The target is an acyl carrier protein from Gimesia.

Target sequence: MGIDLLDLVFRVEKRFEIKIPRDKVHELLNNGNTFDPPPNRWIDFRVSDFLELIEVLMAEQKPESKLNIFEGVKQDIMDCLLVEEEEVTLNAWMARDLGME

Starting nanobody, numbered sequentially along the chain: QVKLEESGGGLVQAGGSLRLSCAASGSTPGILTMGWFRQAPGKEREFVADIEKYEGNTYYADSVKGRFTIYRDNYKNTVYLQMNSLKPEDTAVYYCNARRHFTREEYWGQGTQVTVSS

Predicted structure:
């Protein structure tokens, strides 16, 4: 797990007062990967993949929360990766578009 | 489980309008994109329109652009398709679609018939 993803996970856990299980973060990095892809394939995921995970965890752990999940996740991505708000779209790739390392 | 329930189909004369509704219920957290497909008899199901939950970005098939408008009520987990200037070639069963991006699960409604008479 890269340094930026660890930082992002910590920021989101603190903001929403949730736990993001490590196996779920690992699944995110492997987003649909099988052993068919070449071993040197870029490991990347979209903002939407991450947001889906956080929405599910919030429903499980904080079902009465009134927090705006996308706005909070977007802010944490901006702060972590030093990107502008308009760059953080659902279709943006965390590494190739937003520079996550 | 996610359930998608369509409504608003029916018979309309060419040039008329209909509004379709699709209400999502069940395990809806994490569904970020909902939309519509249609299937005419003897043809493959084709994309019509979809909309993103938070940013409101919309995408349309060329054949409906300018005539159809998709919009979403996030509080009700409901997506609408406003269909204007209907043509006989719009006749089809219209299916609501929702998908998860991370798990790649797709959900489909049972469909609602739209018939446009000349």
């Amino acid at each position: 797990m890269g340094i930026d993803l660890l930082d992002l996970v910590f920021r989101v856990e603190k903001r929403f007062e949730i736990k993001i299980p490590r196996d779920k973060v690992h699944e995110l990095l492997n987003n649909g990967n099988t052993f068919d892809p070449p071993p040197n394939r870029w490991i990347d995921f979209r903002v939407s993949d991450f947001l889906e995970l956080i929405e599910v965890l919030m429903a499980e752990q904080k079902p009465e929360s009134k927090l705006n999940i996308f706005e909070g996740v977007k802010q944490d991505i901006m702060d972590c990766l030093l990107v502008e708000e308009e760059e953080v779209t659902l279709n943006a790739w965390m590494a190739r578009d937003l520079g996550m390392e | 489980q996610v359930k998608l329930e369509e409504s608003g189909g029916g018979l309309v004369q060419a040039g008329g309008s209909l509004r379709l509704s699709c209400a999502a219920s069940g395990s809806t957290p994490g569904i970020l994109t909902m939309g519509w497909f249609r299937q005419a008899p003897g043809k493959e199901r084709e994309f019509v329109a979809d909309i993103e939950k938070y940013e409101g970005n919309t995408y349309y098939a060329d054949s409906v652009k300018g005539r159809f408008t998709i919009y979403r009520d996030n509080y009700k987990n409901t997506v609408y398709l406003q269909m204007n200037s209907l043509k006989p070639e719009d006749t089809a069963v219209y299916y609501c679609n929702a998908r998860r991006h991370f798990t790649r699960e797709e959900y489909w409604g049972q469909g609602t018939q739209v018939t446009v008479s000349s």

Every structure and binding outcome here comes from computation, and none has been measured.

## Design 1: G30Y

G30Y, in the binder's CDR1, is predicted to weaken binding greatly. The original glycine hydrogen bonds through its backbone to target E55, whereas the tyrosine variant cannot be placed reliably on the target. A backbone this close to a helix may leave no room for an aromatic ring. The starting nanobody remains the current lead.

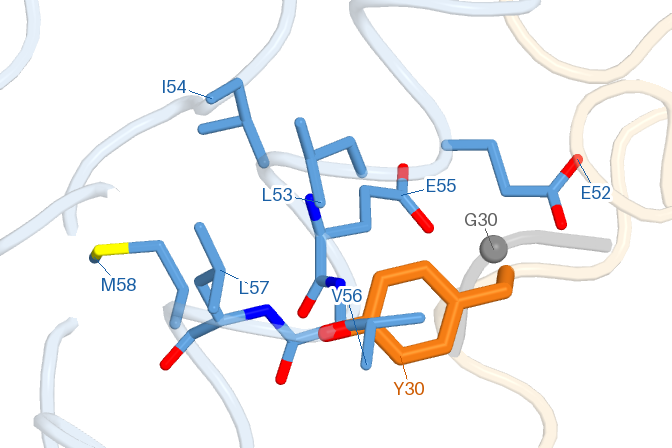
G30Y laid onto the earlier pose near target E52, E55 and V56, with the old side chain in gray, the new one in orange and target residues in blue. The close-ups each come from a single predicted structure, whose polar contacts are dashed; the text goes by what most predictions agree on, which may be fewer bonds.

## Design 2: H101Q and F102L

The calculation disfavors this pair of CDR3 substitutions. Binder H101 hydrogen bonds to target S48, F102 rests against target E27, L28, D49 and E52, and both backbones bond to that E52. The variant's binding mode is uncertain, and with two rings removed at once, we cannot say which matters. Neither substitution is kept.

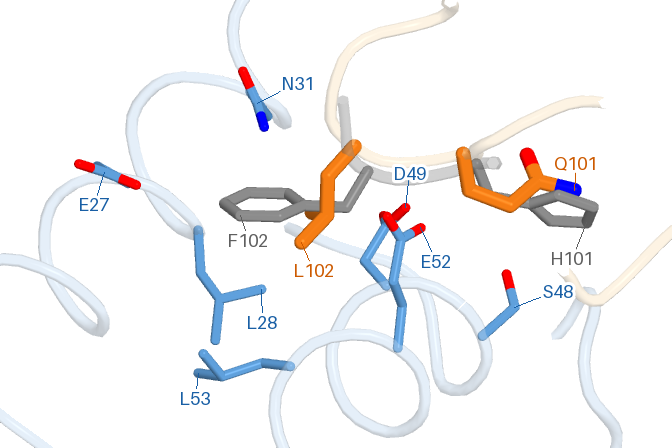
H101Q and F102L with target E27, L28, S48, D49 and E52.

## Design 3: E55L

E55L, in the binder's CDR2, is predicted to strengthen binding. The glutamate lies against target F70, and leucine keeps that contact while also reaching target T89. A nonpolar side chain probably suits the phenylalanine ring better than a charged one, especially on a target that is already acidic. This design becomes the current lead.

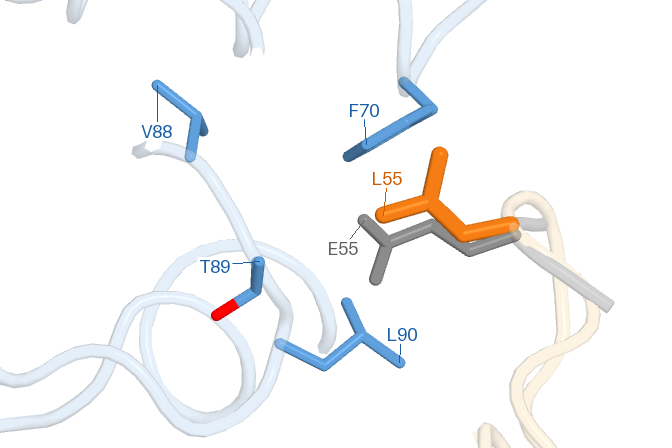
E55L beside target F70, V88, T89 and L90.

## Design 4: P29V and Y54L

Together, P29V in CDR1 and Y54L in CDR2 are predicted to be very harmful. Binder P29 touches target A59, while Y54 lies against target L51 and F70 and hydrogen bonds to target E55. No dependable complex emerges for the variant. Leucine cannot make the tyrosine's hydrogen bond, and valine lacks proline's rigidity, so either could be responsible. The current lead stays.

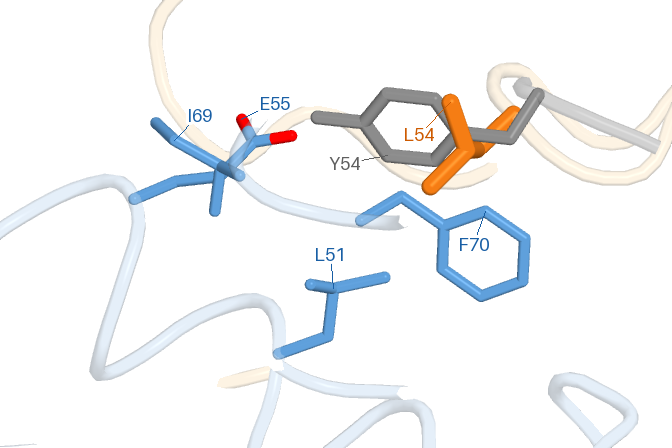
Y54L laid onto the earlier pose, with target L51, E55, I69 and F70.

## Design 5: H101P

The calculation strongly favors H101P. The binder's histidine hydrogen bonds to target S48 and, through its backbone, to target E52. Proline gives up both bonds and simply nestles against the same two residues, while binder P29 gains a contact with target E55.

Losing hydrogen bonds need not be costly, since exposed polar groups can bond to water instead. Proline also restricts the backbone, and it may hold CDR3 in a shape that fits the target. H101P joins E55L in the current lead.

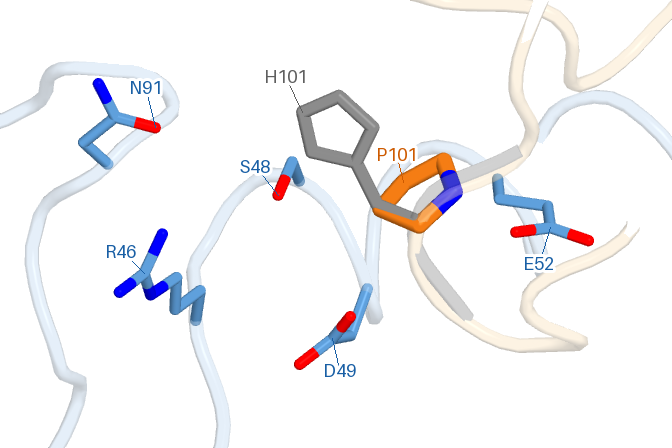
H101P with target R46, S48, D49, E52 and N91.

## Design 6: Y59L and F102L

Combining Y59L in CDR2 with F102L in CDR3 is predicted to be helpful. Binder L59 makes no lasting contact, and the hydrogen bonds from binder Y59 and E52 to target N91 both disappear. L102 loses the phenylalanine's contact with target L53 but still meets E27, L28, N31, D49 and E52, keeping its backbone bonds to the last two. Binder R104 gains a hydrogen bond to target N31.

The smaller leucine may let CDR3 settle better, though the credit cannot be divided between the substitutions. Both enter the current lead. F102L was also in design 2, which hints that H101Q was the problem there, although the surrounding sequence differs.

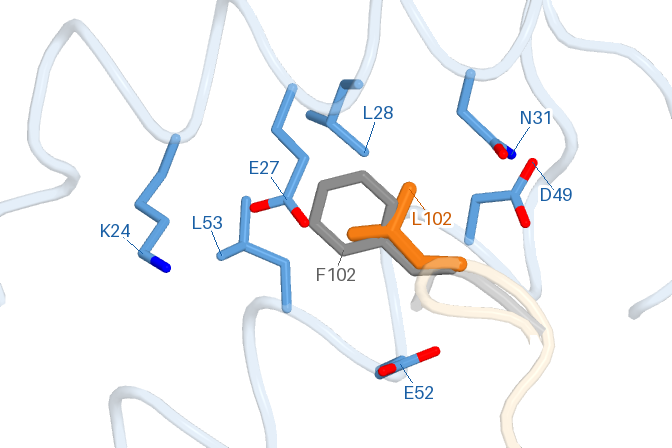
F102L among target E27, L28, N31, D49, E52 and L53.

## Design 7: L32F and P101S

L32F in CDR1, paired with P101S in CDR3, is predicted to weaken binding sharply. Binder L32 touches target S48 and L51, and phenylalanine extends this to target E52, E55 and L90. Serine forms hydrogen bonds with target S48, D49 and E52.

Elsewhere, binder R104 picks up target F35, but binder L55 loses target L90, L102 loses target E27, and T103 loses its backbone bond to target E52. New contacts at the substituted positions may therefore come at the expense of the wider fit. The current lead is unchanged.

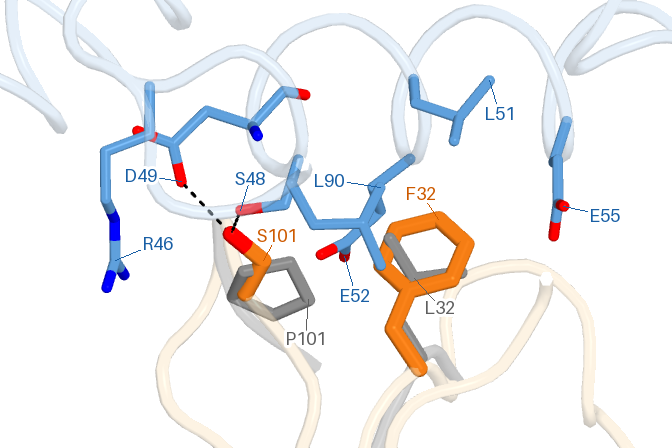
L32F and P101S with target S48, D49, L51, E52, E55 and L90.

## Design 8: L55E and P101Q

The binder substitutions L55E and P101Q are heavily disfavored by the calculation. In the current lead, L55 covers target F70, T89 and L90, and P101 sits against target S48 and E52. The variant has no trustworthy docked structure. It restores a charge beside a largely nonpolar patch and frees the CDR3 backbone, undoing two earlier gains, so both substitutions probably contribute. Both are dropped.

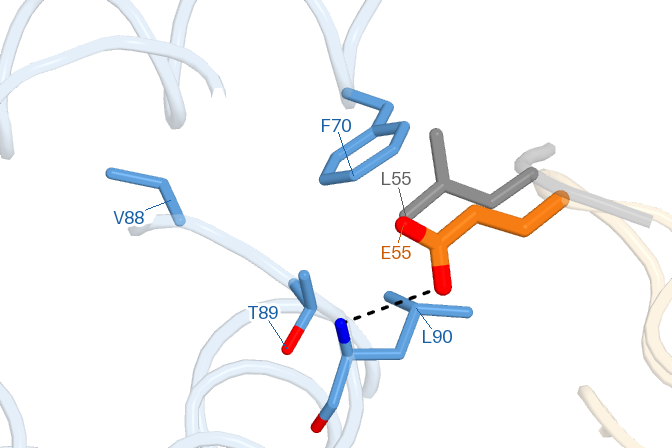
L55E beside target F70, V88, T89 and L90.

## Design 9: R100L and P101L

Placing leucines in CDR3 with R100L and P101L is predicted to do great harm to binding. Both original residues touch target E52, and the proline also meets target S48. The variant's position on the target is unresolved. Losing a positive charge near an acidic surface could hurt, as could losing the proline, and this design cannot separate them. The current lead stands.

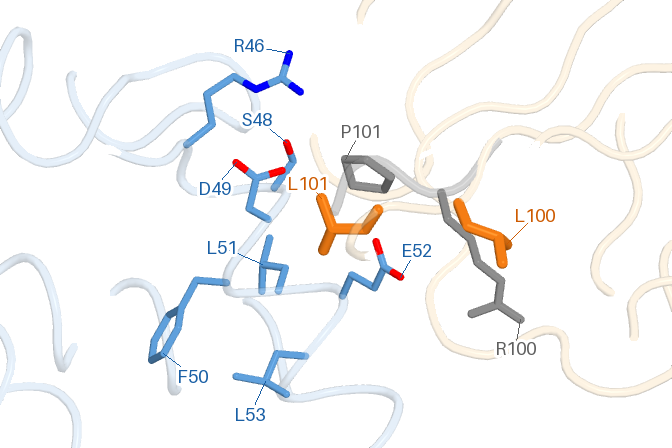
R100L and P101L laid onto the earlier pose near target S48, D49 and E52.

## Design 10: R104V

On its own, R104V in CDR3 is predicted to weaken binding substantially. The binder's arginine hydrogen bonds to target N31 and T34, and with valine the calculation finds no convincing complex. Valine is short and has no polar group on its side chain, so this edge of the site appears to need reach and hydrogen bonding. Arginine is retained.

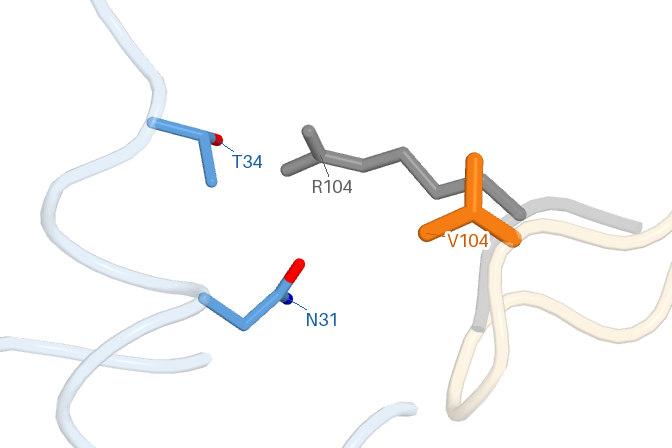
R104V laid onto the earlier pose, with target N31 and T34.

## Design 11: L32V and P101S

The calculation comes down strongly against L32V with P101S. Binder L32 and P101 both touch target S48, with the leucine also meeting L51 and the proline E52, but the variant yields no reliable arrangement. Valine may be too short to fill the leucine's place. However, this design shares P101S with design 7, so the serine could explain both results. The current lead is kept.

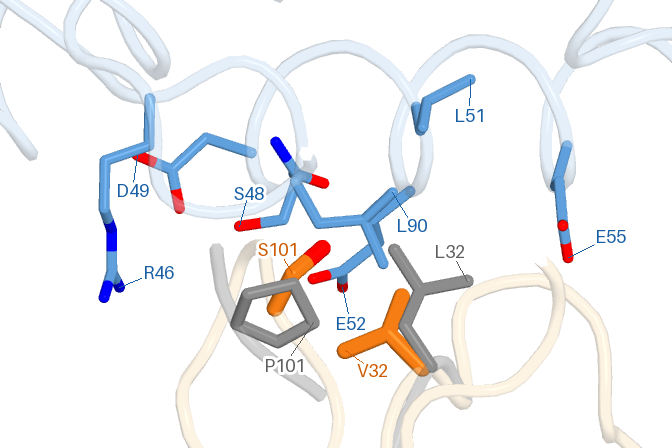
L32V and P101S laid onto the earlier pose near target S48, D49, L51 and E52.

## Design 12: L32Y

L32Y alone is predicted to be very harmful. The binder's leucine fits against target S48 and L51, while the tyrosine variant has no well-defined binding mode. Because P101 is intact, this result points to position 32 itself. Along with the phenylalanine and valine designs, it suggests a space that suits leucine's size and shape, and leucine stays.

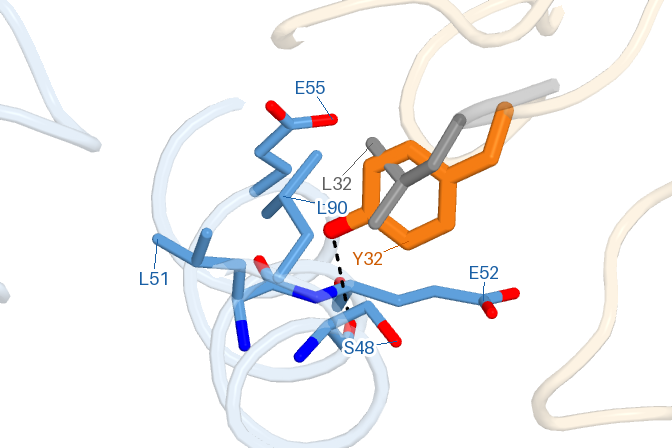
L32Y with target S48, L51, E52, E55 and L90.

## Design 13: P29R

A large loss of binding is predicted for P29R in CDR1. The binder's proline lies against target E55 and A59, and the arginine variant cannot be docked with any certainty. A positive charge might seem attractive near a glutamate, but the compact proline probably offers a fit or loop shape that arginine cannot. The substitution is discarded.

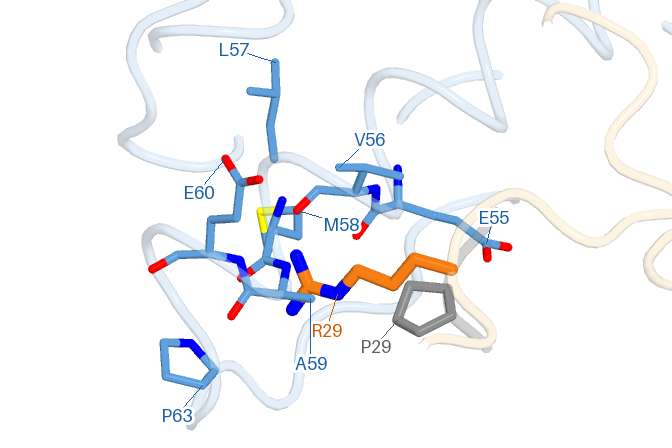
P29R laid onto the earlier pose near target E55, V56, A59 and E60.

## Design 14: P101T and T103G

P101T and T103G, both in CDR3, are strongly disfavored. T101 forms hydrogen bonds to target D49 and E52 in place of the proline's snug contacts. Binder T103 bonds to target E52 through both side chain and backbone, whereas glycine has no persistent contact.

Binder L102 also loses target E27 and its backbone bond to D49, and binder P29 loses target E55. Both substitutions should make the loop more flexible, which may explain why the losses spread. The current lead holds.

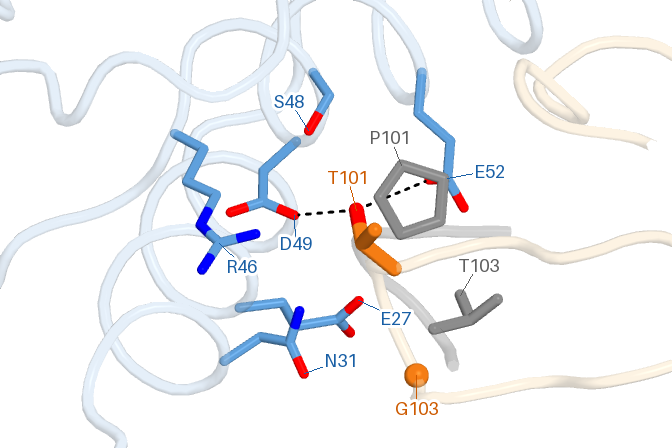
P101T and T103G with target N31, S48, D49 and E52.

## Design 15: P29G and L55M

Binding is predicted to weaken with P29G in CDR1 and L55M in CDR2. Glycine only grazes target E55 and V56, where the binder's proline rested on E55 and A59. Methionine keeps the leucine's contacts with target F70 and T89 but misses L90, and binder R104 loses its bond to target N31. Each substitution thins the interface, so neither can be singled out, and neither is carried forward.

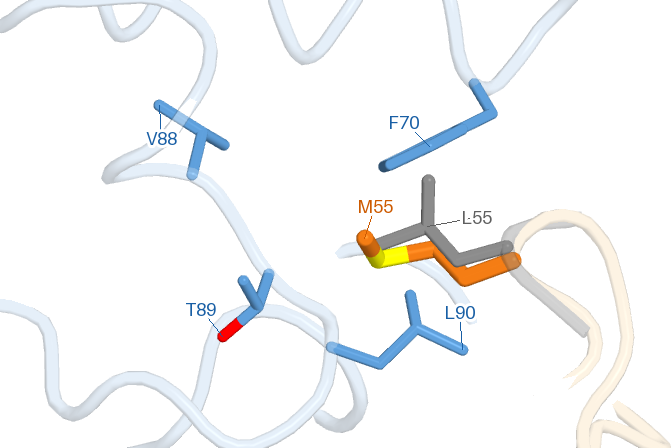
L55M beside target F70, V88, T89 and L90.

## Design 16: Y54I

Y54I, in CDR2, is predicted to weaken binding severely. The binder's tyrosine lies against target L51 and F70 while hydrogen bonding to target E55, and the isoleucine variant has no credible placement. Leucine here was also part of a disfavored pair in design 4. Nonpolar character alone seems insufficient, perhaps because this spot needs the ring, the hydroxyl or both. Tyrosine stays.

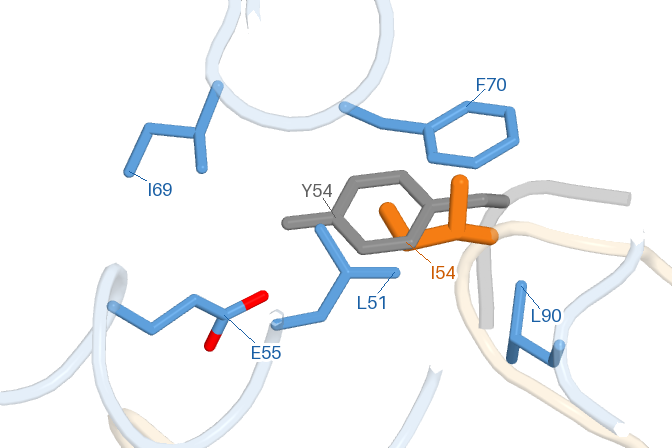
Y54I laid onto the earlier pose, with target L51, E55, F70 and L90.

## Design 17: L102K and T103N

The CDR3 pair L102K and T103N is predicted to be highly damaging. Binder L102 sits among target E27, L28, N31, D49 and E52, and T103 hydrogen bonds to that E52. The calculation leaves the variant's pose in doubt. Lysine may be a poor filler for the leucine's niche despite the nearby acids, or asparagine may not reproduce the threonine's bonding geometry. The current lead is unchanged.

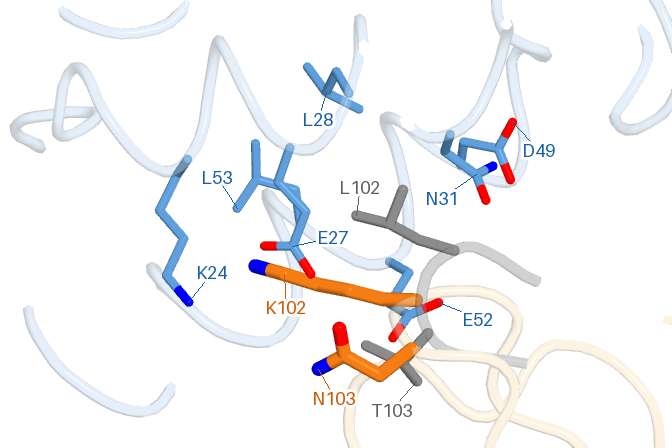
L102K and T103N laid onto the earlier pose near target E27, L28, N31, D49 and E52.

## What this target wants from a binder

The best overall is design 6, which carries E55L, Y59L, H101P and F102L. It is predicted to bind much more strongly than the starting nanobody, with a confidently modelled interface.

Final sequence: QVKLEESGGGLVQAGGSLRLSCAASGSTPGILTMGWFRQAPGKEREFVADIEKYLGNTLYADSVKGRFTIYRDNYKNTVYLQMNSLKPEDTAVYYCNARRPLTREEYWGQGTQVTVSS

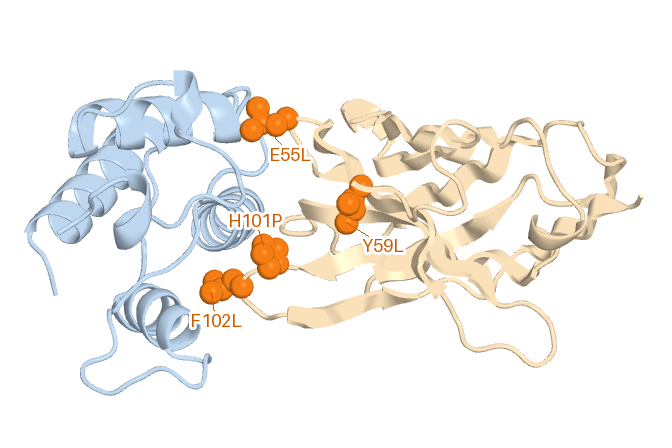
The final complex, with the target in pale blue, the binder in pale orange and side chains that differ from the start as orange spheres.

In CDR3, the predictions favor proline at binder position 101, against target S48 and E52. Leucine at 102 fits beside target L28 while its backbone bonds to target D49 and E52, though its advantage over phenylalanine is never isolated. The best design surrounds these with R100 and T103 at target E52, and with R104, whose long polar side chain reaches target N31 and T34.

In CDR1 and CDR2, they favor compact P29 and G30 along the helix bearing target E55, and L32 against target S48 and L51. Binder Y54 combines nonpolar contact with a hydrogen bond to target E55, which also forms a salt bridge with the untested binder K53. At binder position 55, leucine is preferred over glutamate for the patch around target F70, T89 and L90.

The predictions argue against bulky replacements at binder positions 29, 30 and 32, and against short aliphatic ones at 54 and 104. Every design that gives up P101 is disfavored too, though each carries a second substitution. Acidic as this target is, the calculation appears to reward a close fit and well-held loops more than extra positive charges or hydrogen bonds.